The target is the STAS/SEC14 domain-containing protein from Anaerolineales bacterium.

Target sequence: MKWELIHNTIDKILVVKTEGVLDLPSADRMRAEGWKVLKEHKYLRCLLDHSKADGISLSTLEIYDLPKRYKELNIPYNFRMAVVVPNTMQEDMAFFETVCRNNGYSVSVFFDHESALSWLKS

The starting design, and the first reference, is an antibody Fv with a heavy chain (HC) and a light chain (LC), each numbered sequentially from its first residue: VH: EVQLQQSGPELVKPGASVKISCKASGYIFKVLTINWVKQSHGKSLEWIGNIRFYDDDTSYNQKFKGKATLTVDKSSTTAYMELRSLTSEDSAVYYCTRTMLFGPVIKYWGQGTTLTVSS VL: DIVMTQSHKFMSTSVGDRVSITCKASQDVKIVVAWYQQKPGQSPKLLIYSASFRATGVPDRFTGSGSGTDFTFTISSVQAEDLAVYYCQQSYSTPYTFGGGTKLEIK

This is the structural model for those sequences.
């Protein structure tokens, strides 16, 4: 998997655009890189854009355990992440969203960039 | 919307082979995995194996090795299961299924293909 | 192979009753258990995944719980249309395996 980091300096949002298949090793590397940049710029908002991704290859247990990885990085609970996916993935992404929210993390799934951005700004 | 359309019912003689098709439509991912499940009359469900469209990565239940062969045609987004050396024990409904994006959680089921093996 | 055991093949109930179906795994499967409903003449339908997560469009009366080896599926207020066979399934380790099914009869 490849990703590009795009700084929205006006709104203080880090945009991460992905291509390829997301697996756990790639997700761990992307999270570490993205979190380092967020901390350096003191951003508390991220837009993760998977609209051009080829798929997600994470197991049920890997998804279920993602909040532990956020906690290990000391990601604060007031951090907000909007995730953009094709709308055909709506049901498949509901598990991820629910797992994160049940662990106190502000994560929401969207099907277009504008809705995600609007949510991050509110 | 994900849909799985299977080929129609088959009536075959013992010793023959059959090839059941499963066309996936709607949303198509590179990591799309099709699982096949057998349901004998009035019995529980048995997992046969799966195949991933991206790289033809296959996994079989040991019980079905040598009986079933799974293949895919990426250009038509169609999965196939061939059953060989048919006996009356192979008479069942066979389902193709698709997982959710997250691992092996089966979400979407084809309509089933009834196979009857009789002399 | 991981054996999934549903202790009851048949259960009889009335509309409005609460029903629970249990499933025991022969090994620790964490939370990687699903519950399926199969009505006569139909394909199985996913109701619950990851032990306790309701699939989209599944009514609130269907719930699941458990982890490790012991899992429970509950219908809080049975409806006439809930006449079906219910299967648990583990997908923690291949070969993936199903319980023997529990046929729910409604009077």
């Amino acid at each position: 998997m490849k990703w590009e980091l795009i700084h929205n300096t006006i709104d203080k949002i880090l945009v991460v655009k992905t291509e390829g298949v997301l697996d756990l090793p790639s997700a761990d590397r992307m999270r570490a890189e993205g979190w380092k940049v967020l901390k350096e710029h003191k951003y508390l908002r991220c837009l993760l854009d998977h609209s051009k991704a080829d798929g997600i290859s994470l197991s049920t247990l890997e998804i279920y355990d993602l909040p532990k990885r956020y906690k290990e990085l000391n990601i604060p609970y007031n951090f907000r992440m909007a995730v953009v996916v094709p709308n055909t993935m709506q049901e498949d992404m509901a598990f991820f969203e629910t797992v994160c929210r049940n662990n106190g993390y502000s994560v929401s799934v969207f099907f277009d960039h504008e809705s995600a951005l609007s949510w991050l700004k509110s | 919307e994900v849909q799985l359309q299977q080929s129609g019912p088959e009536l075959v003689k013992p010793g023959a082979s059959v090839k059941i098709s499963c066309k996936a439509s709607g949303y198509i991912f590179k990591v799309l995995t099709i699982n096949w499940v057998k349901q004998s009359h009035g019995k529980s469900l048995e997992w046969i194996g799966n195949i991933r469209f991206y790289d033809d990565d296959t996994s079989y239940n040991q019980k079905f090795k040598g009986k079933a062969t799974l293949t895919v045609d990426k250009s038509s987004t169609t999965a196939y299961m061939e059953l060989r050396s048919l006996t009356s024990e192979d008479s069942a409904v066979y389902y193709c299924t698709r997982t959710m994006l997250f691992g092996p959680v089966i979400k979407y089921w084809g309509q089933g293909t009834t196979l009857t093996v009789s002399s | 192979d991981i054996v999934m055991t549903q202790s009851h093949k048949f259960m009889s109930t009335s509309v409005g009753d609460r029903v629970s179906i249990t499933c025991k795994a022969s090994q620790d499967v964490k939370i990687v258990v699903a519950w399926y409903q199969q009505k006569p003449g139909q394909s199985p339908k996913l109701l619950i995944y990851s032990a306790s997560f309701r699939a989209t469009g599944v009514p609130d009366r269907f719930t699941g719980s458990g982890s490790g080896t012991d899992f429970t599926f509950t219908i809080s207020s049975v409806q006439a249309e809930d006449l079906a066979v219910y299967y648990c399934q583990q997908s923690y380790s291949t070969p993936y395996t199903f319980g023997g099914g529990t046929k729910l009869e409604i009077k």

Every structure and every outcome described here comes from computation; nobody has yet tested any of these effects at the bench.

## Candidate 1: HC F29V and LC F53A

This candidate combines HC F29V in CDR-H1 with LC F53A in CDR-L2, and its predicted binding is much weaker than the reference's. In the reference, HC Phe29 lies against target Gly55 and Met89, while LC Phe53 covers Phe95, Thr98 and Val99 on a target helix. The model gives no trustworthy placement for the variant, so its new contacts cannot be read. Both mutations replace a large aromatic side chain with a small one, and the likely cost is lost hydrophobic contact. How much each contributes is unknown. The reference stays as it was.

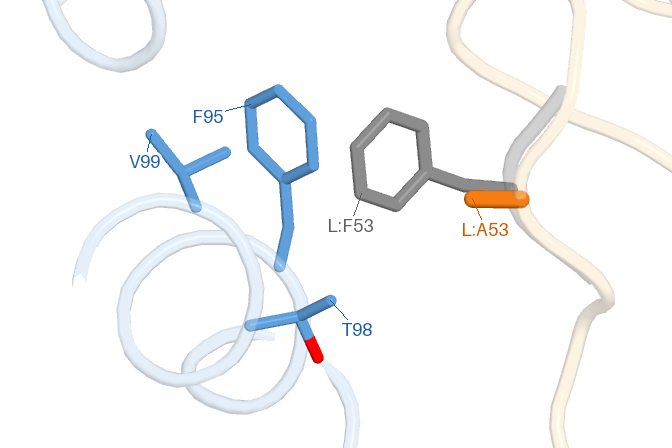
Close-up of LC F53A modelled onto the reference's pose, with the old side chain in gray, the new one in orange and target residues Phe95, Thr98 and Val99 in blue. The close-ups each come from a single predicted structure, whose polar contacts are dashed; a bond that most other predictions lack is treated as absent in the text.

## Candidate 2: HC F29Y and HC G103R

Here HC F29Y is paired with HC G103R in CDR-H3, and the candidate is expected to be a much weaker binder than the unchanged reference. Phe29 touches target Gly55 and Met89, and Gly103 forms a backbone-to-backbone hydrogen bond with target Leu58. Neither new side chain can be placed reliably. Tyrosine keeps the ring but adds a polar hydroxyl; arginine puts a long, charged chain where glycine has none. That added bulk may disturb the close approach to Leu58, though the pair does not show which mutation matters more. Neither is carried forward.

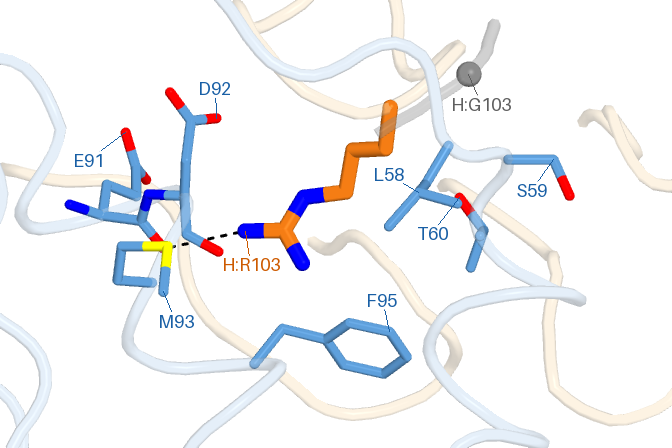
Close-up of HC G103R with target residues Leu58, Ser59, Thr60, Glu91, Asp92, Met93 and Phe95.

## Candidate 3: HC K107D and LC S50N

The mutations are HC K107D, late in CDR-H3, and LC S50N in CDR-L2. Together they are predicted to weaken binding, so the reference is retained. HC Lys107 forms a salt bridge with target Glu91, and LC Ser50 sits against target Phe95. The variant's interface is not predicted with enough confidence to list what replaces them. Aspartate reverses the charge at position 107, so repulsion from Glu91 is a plausible reason for the loss. The part played by the larger, polar asparagine at position 50 remains unresolved.

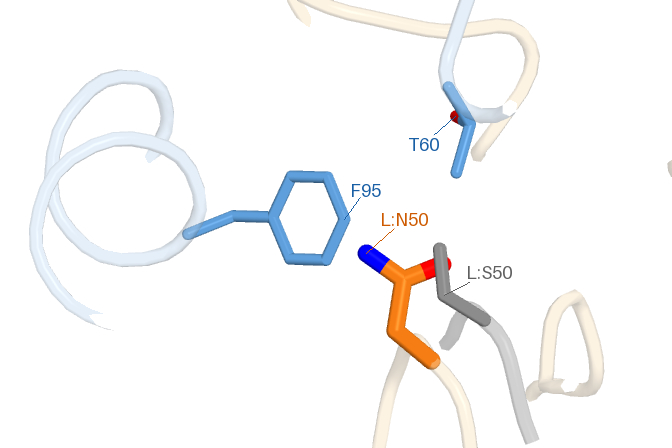
Close-up of LC S50N with target residues Thr60 and Phe95.

## Candidate 4: HC Y27I and LC F53L

With HC Y27I in CDR-H1 and LC F53L in CDR-L2, the candidate is far inferior to the reference by the score, and both mutations are dropped. HC Tyr27 rests on target Thr88, while LC Phe53 again supplies contacts to Phe95, Thr98 and Val99. No dependable pose shows where isoleucine and leucine would go. Both are hydrophobic but smaller than the aromatic residues they replace, so reduced contact area is a reasonable inference. The two effects cannot be separated.

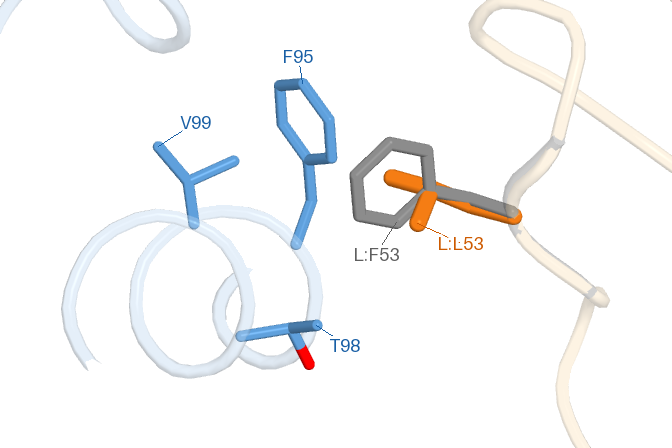
Close-up of LC F53L modelled onto the reference's pose, with target residues Phe95, Thr98 and Val99.

## Candidate 5: HC R98T and LC Y92W

This candidate carries HC R98T, at the start of CDR-H3, and LC Y92W in CDR-L3. Its predicted binding is much weaker, and the reference does not change. HC Arg98 makes only marginal contact with target Asp92, whereas LC Tyr92 lies against target Leu61. The new contacts are too uncertain to interpret. Threonine removes a positive charge near an acidic residue, which may account for part of the loss. Tryptophan is still aromatic but larger, and whether it fits beside Leu61 is an open question.

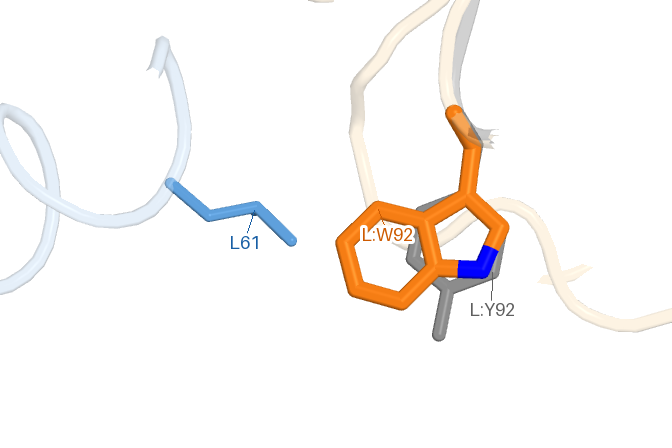
Close-up of LC Y92W modelled onto the reference's pose, with target residue Leu61.

## Candidate 6: HC L101I and LC A55V

HC L101I in CDR-H3 and LC A55V in CDR-L2 leave predicted binding essentially unchanged, and the reference is kept. HC Leu101 touches target Met89 and Asp92, and its backbone hydrogen-bonds to Asp92. Isoleucine, this time placed with confidence, keeps both side-chain contacts and adds Ile56, but the backbone hydrogen bond is no longer seen. LC Ala55 only grazes target Glu91, and Val55 makes no lasting contact. The near-neutral result may reflect the similar size and hydrophobicity of leucine and isoleucine.

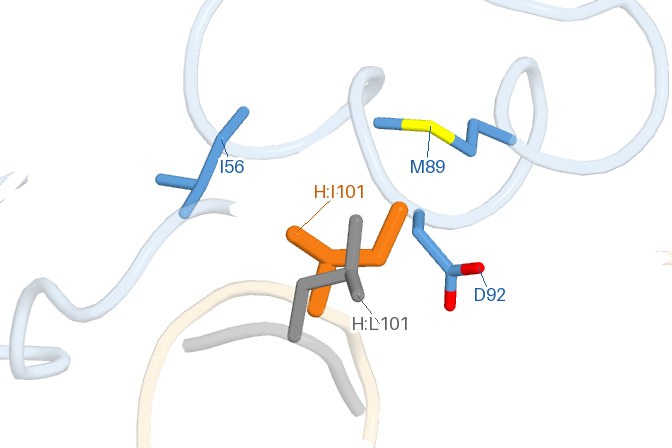
Close-up of HC L101I with target residues Ile56, Met89 and Asp92.

## Candidate 7: HC Y108Q and LC F53L

LC F53L returns, now alongside HC Y108Q at the end of CDR-H3, and the candidate is expected to be a much weaker binder. The reference carries on unaltered. HC Tyr108 has slight contact with target Glu91 and Asp92; LC Phe53 has the more substantial set, with Phe95, Thr98 and Val99. The variant's own contacts cannot be trusted. Leucine offers less hydrophobic surface than phenylalanine, which may again matter at position 53, but glutamine also removes an aromatic ring, so the loss cannot be assigned to either one.

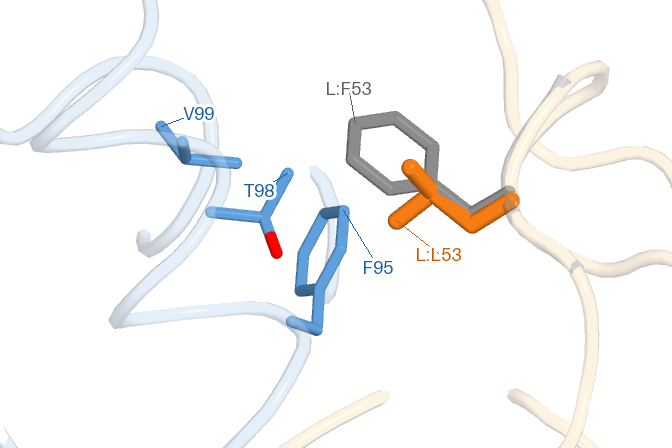
Close-up of LC F53L, shown without HC Y108Q and modelled onto the reference's pose, with target residues Phe95, Thr98 and Val99.

## Candidate 8: HC F29L and LC Y49L

HC F29L in CDR-H1 and LC Y49L, a framework position, are together predicted to weaken binding relative to the reference, which is kept. HC Phe29 contacts target Gly55 and Met89; LC Tyr49 contacts target Phe95. Where the two leucines settle is unclear from the model. Each mutation exchanges an aromatic ring for a smaller aliphatic chain, so both sites may lose contact surface. Either one, or both, could be responsible.

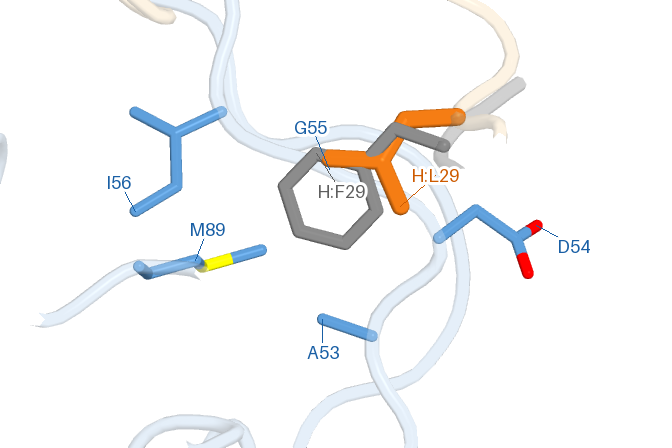
Close-up of HC F29L with target residues Ala53, Asp54, Gly55, Ile56 and Met89.

## Candidate 9: HC V31I and HC M100E

The pair is HC V31I in CDR-H1 and HC M100E in CDR-H3, and it is far inferior to the reference by the score. Neither mutation is adopted. HC Val31 sits on target Val21, and HC Met100 sits against target Asp92. The variant's interface is not resolved well enough to compare contact by contact. Glutamate brings a negative charge towards the acidic Asp92, so repulsion is a likely contributor. Isoleucine is only slightly larger than valine, and its separate effect is not known.

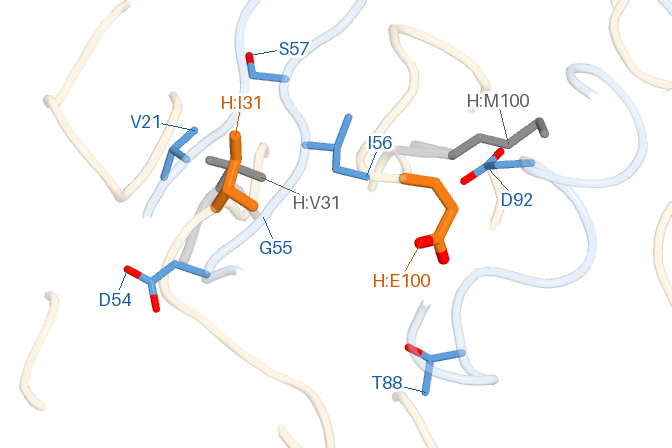
Close-up of HC V31I and HC M100E with target residues Val21, Asp54, Gly55, Ile56, Ser57, Thr88 and Asp92.

## Candidate 10: HC V31T

This candidate has a single mutation, HC V31T in CDR-H1, and it is predicted to strengthen binding. It becomes the new reference. Val31 touches only target Val21. Thr31 keeps that contact, reaches Gly55 and Ile56 as well, and its side chain hydrogen-bonds to the backbone of Ile56. Threonine is close to valine in size but carries a hydroxyl, and that polar group probably explains the gain. With no second mutation present, the predicted improvement belongs to this one.

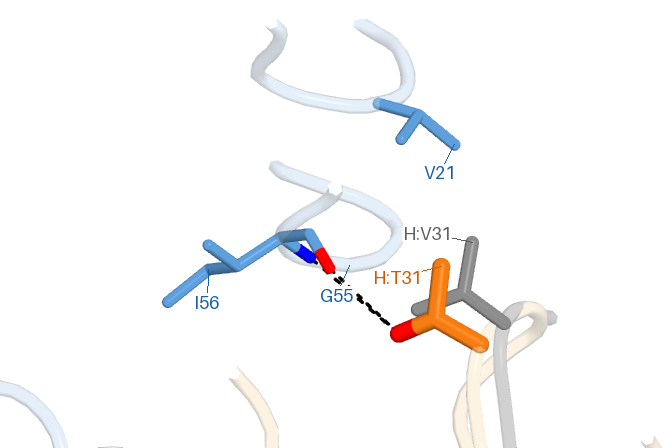
Close-up of HC V31T with target residues Val21, Gly55 and Ile56.

## Candidate 11: HC K30R and HC P104D

HC K30R in CDR-H1 and HC P104D in CDR-H3 are added to Thr31, and predicted binding is much stronger. Both are carried forward. Lys30 has a salt bridge and a backbone-to-backbone hydrogen bond with target Asp54. Arg30 keeps the backbone bond and gains contact with Val21, but the salt bridge is no longer listed. Pro104 has no lasting contact, whereas Asp104 meets Ser59 and Thr60 and hydrogen-bonds to both the backbone and the side chain of Thr60. Aspartate's polar side chain suits these hydroxyl-bearing residues, a plausible source of the gain, although the pair was not split.

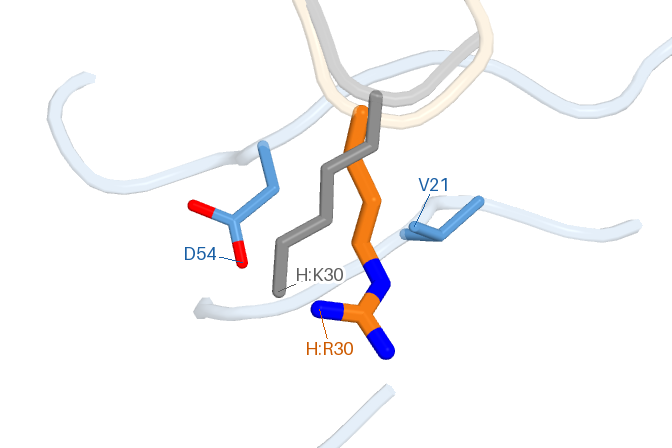
Close-up of HC K30R with target residues Val21 and Asp54.

## Candidate 12: HC T31W and HC F102P

HC T31W and HC F102P are tried on the improved reference, and the result is expected to be a much weaker binder. Thr31 and Phe102 therefore stay. Thr31 contributes its hydrogen bond to the Ile56 backbone and contacts with Val21 and Gly55. Phe102 contacts target Thr60, Ile63, Asp92 and Phe95, with a backbone hydrogen bond to Asp92. No reliable pose exists for the variant. Tryptophan is far bulkier than threonine and lacks its hydroxyl, so it may lose what Thr31 provides; proline could be equally to blame.

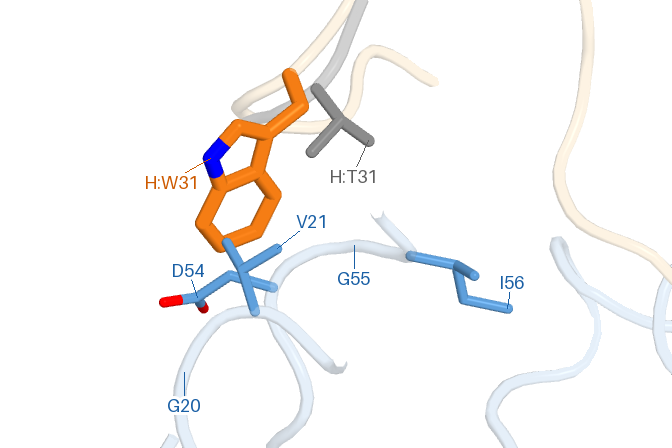
Close-up of HC T31W modelled onto the reference's pose, with target residues Gly20, Val21, Asp54, Gly55 and Ile56.

## Candidate 13: HC R52K and LC F53M

HC R52K in CDR-H2 joins LC F53M in CDR-L2, and the candidate is superior to the reference by the score. Both mutations are kept. Position 52 has no lasting target contact before or after. Met53 retains Phe95 and Thr98, gives up Val99 and gains Ala94. Elsewhere, LC Val32 now touches Thr60, and LC Tyr49 contacts Glu91 and hydrogen-bonds to its backbone. Methionine's long, flexible hydrophobic chain may suit this helical surface, but the contacts do not prove that it drives the gain.

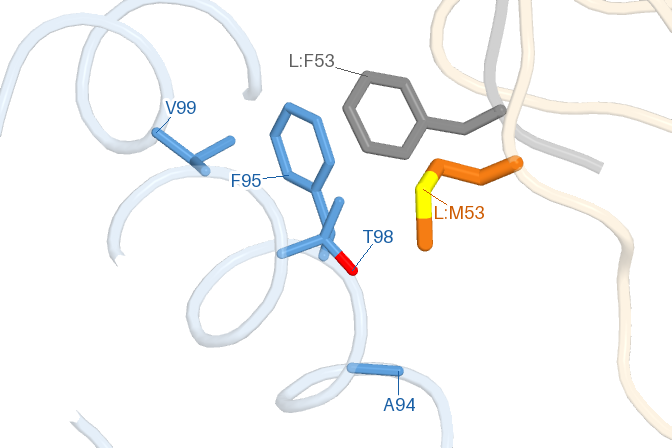
Close-up of LC F53M with target residues Ala94, Phe95, Thr98 and Val99.

## Candidate 14: HC F102V and HC K107R

The mutations are HC F102V and HC K107R, both in CDR-H3, and predicted binding is stronger again. This candidate replaces the reference. Phe102 touches Thr60, Ile63, Asp92 and Phe95; Val102 keeps only Asp92 of these, gains Ile56 and Ser59, and shows a backbone hydrogen bond to Asp92. Arg107 preserves the salt bridge with Glu91, as its positive charge would suggest. LC Thr56 gains contact with Glu91, while HC Leu101 loses its side-chain contact with Asp92. The contacts do not settle which mutation brings the improvement.

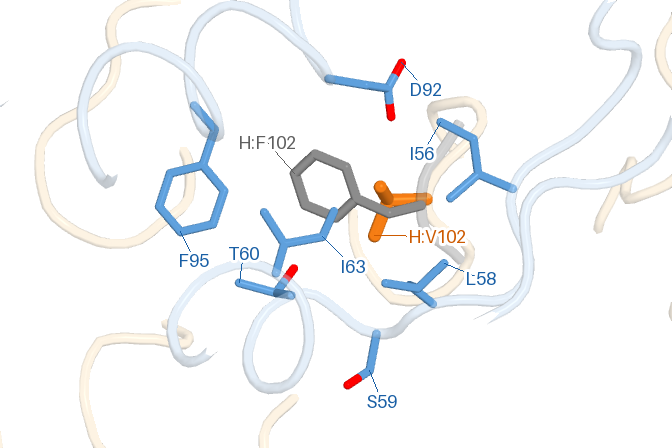
Close-up of HC F102V with target residues Ile56, Leu58, Ser59, Thr60, Ile63, Asp92 and Phe95.

## The best design

Candidate 14 is the overall best, and it is predicted to bind much more strongly than the starting design. It carries HC K30R, V31T, R52K, F102V, P104D and K107R, with LC F53M: VH: EVQLQQSGPELVKPGASVKISCKASGYIFRTLTINWVKQSHGKSLEWIGNIKFYDDDTSYNQKFKGKATLTVDKSSTTAYMELRSLTSEDSAVYYCTRTMLVGDVIRYWGQGTTLTVSS VL: DIVMTQSHKFMSTSVGDRVSITCKASQDVKIVVAWYQQKPGQSPKLLIYSASMRATGVPDRFTGSGSGTDFTFTISSVQAEDLAVYYCQQSYSTPYTFGGGTKLEIK

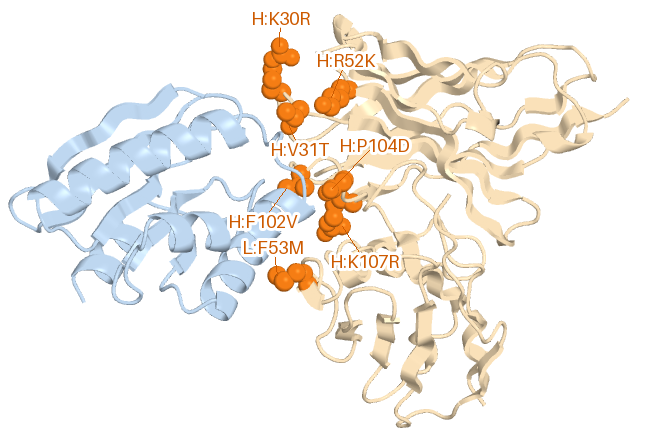
The whole final complex, with the target in pale blue, the binder in pale orange and the side chains that differ from the start as orange spheres.

## What this target favors in a binder

The predictions favor a heavy chain that matches polar and charged groups closely. The clearest lesson is at HC 31, where threonine alone improves the score by reaching the Ile56 backbone; isoleucine and tryptophan appear only in losing pairs. Aspartate at HC 104 looks well suited to Ser59 and Thr60, though it arrived with K30R. At HC 107, a positive charge facing Glu91 is favored, since both lysine and arginine form the salt bridge. Acidic residues at HC 100 or 107, near Asp92 and Glu91, are best avoided, with the caution that each was tested beside another mutation.

On the light chain, position 53 needs a sizeable hydrophobic side chain against Phe95 and Thr98. Phenylalanine and methionine serve in successful designs, while alanine and leucine occur only in weaker pairs. Tyr49 and Thr56 engage Glu91, and Ile31, Val32 and Tyr92 cover Tyr64, Thr60 and Leu61. HC Phe29 is also safest left alone: valine, tyrosine and leucine all coincide with predicted losses, though never in isolation. At HC 102, valine is compatible with the best design and proline is a risk.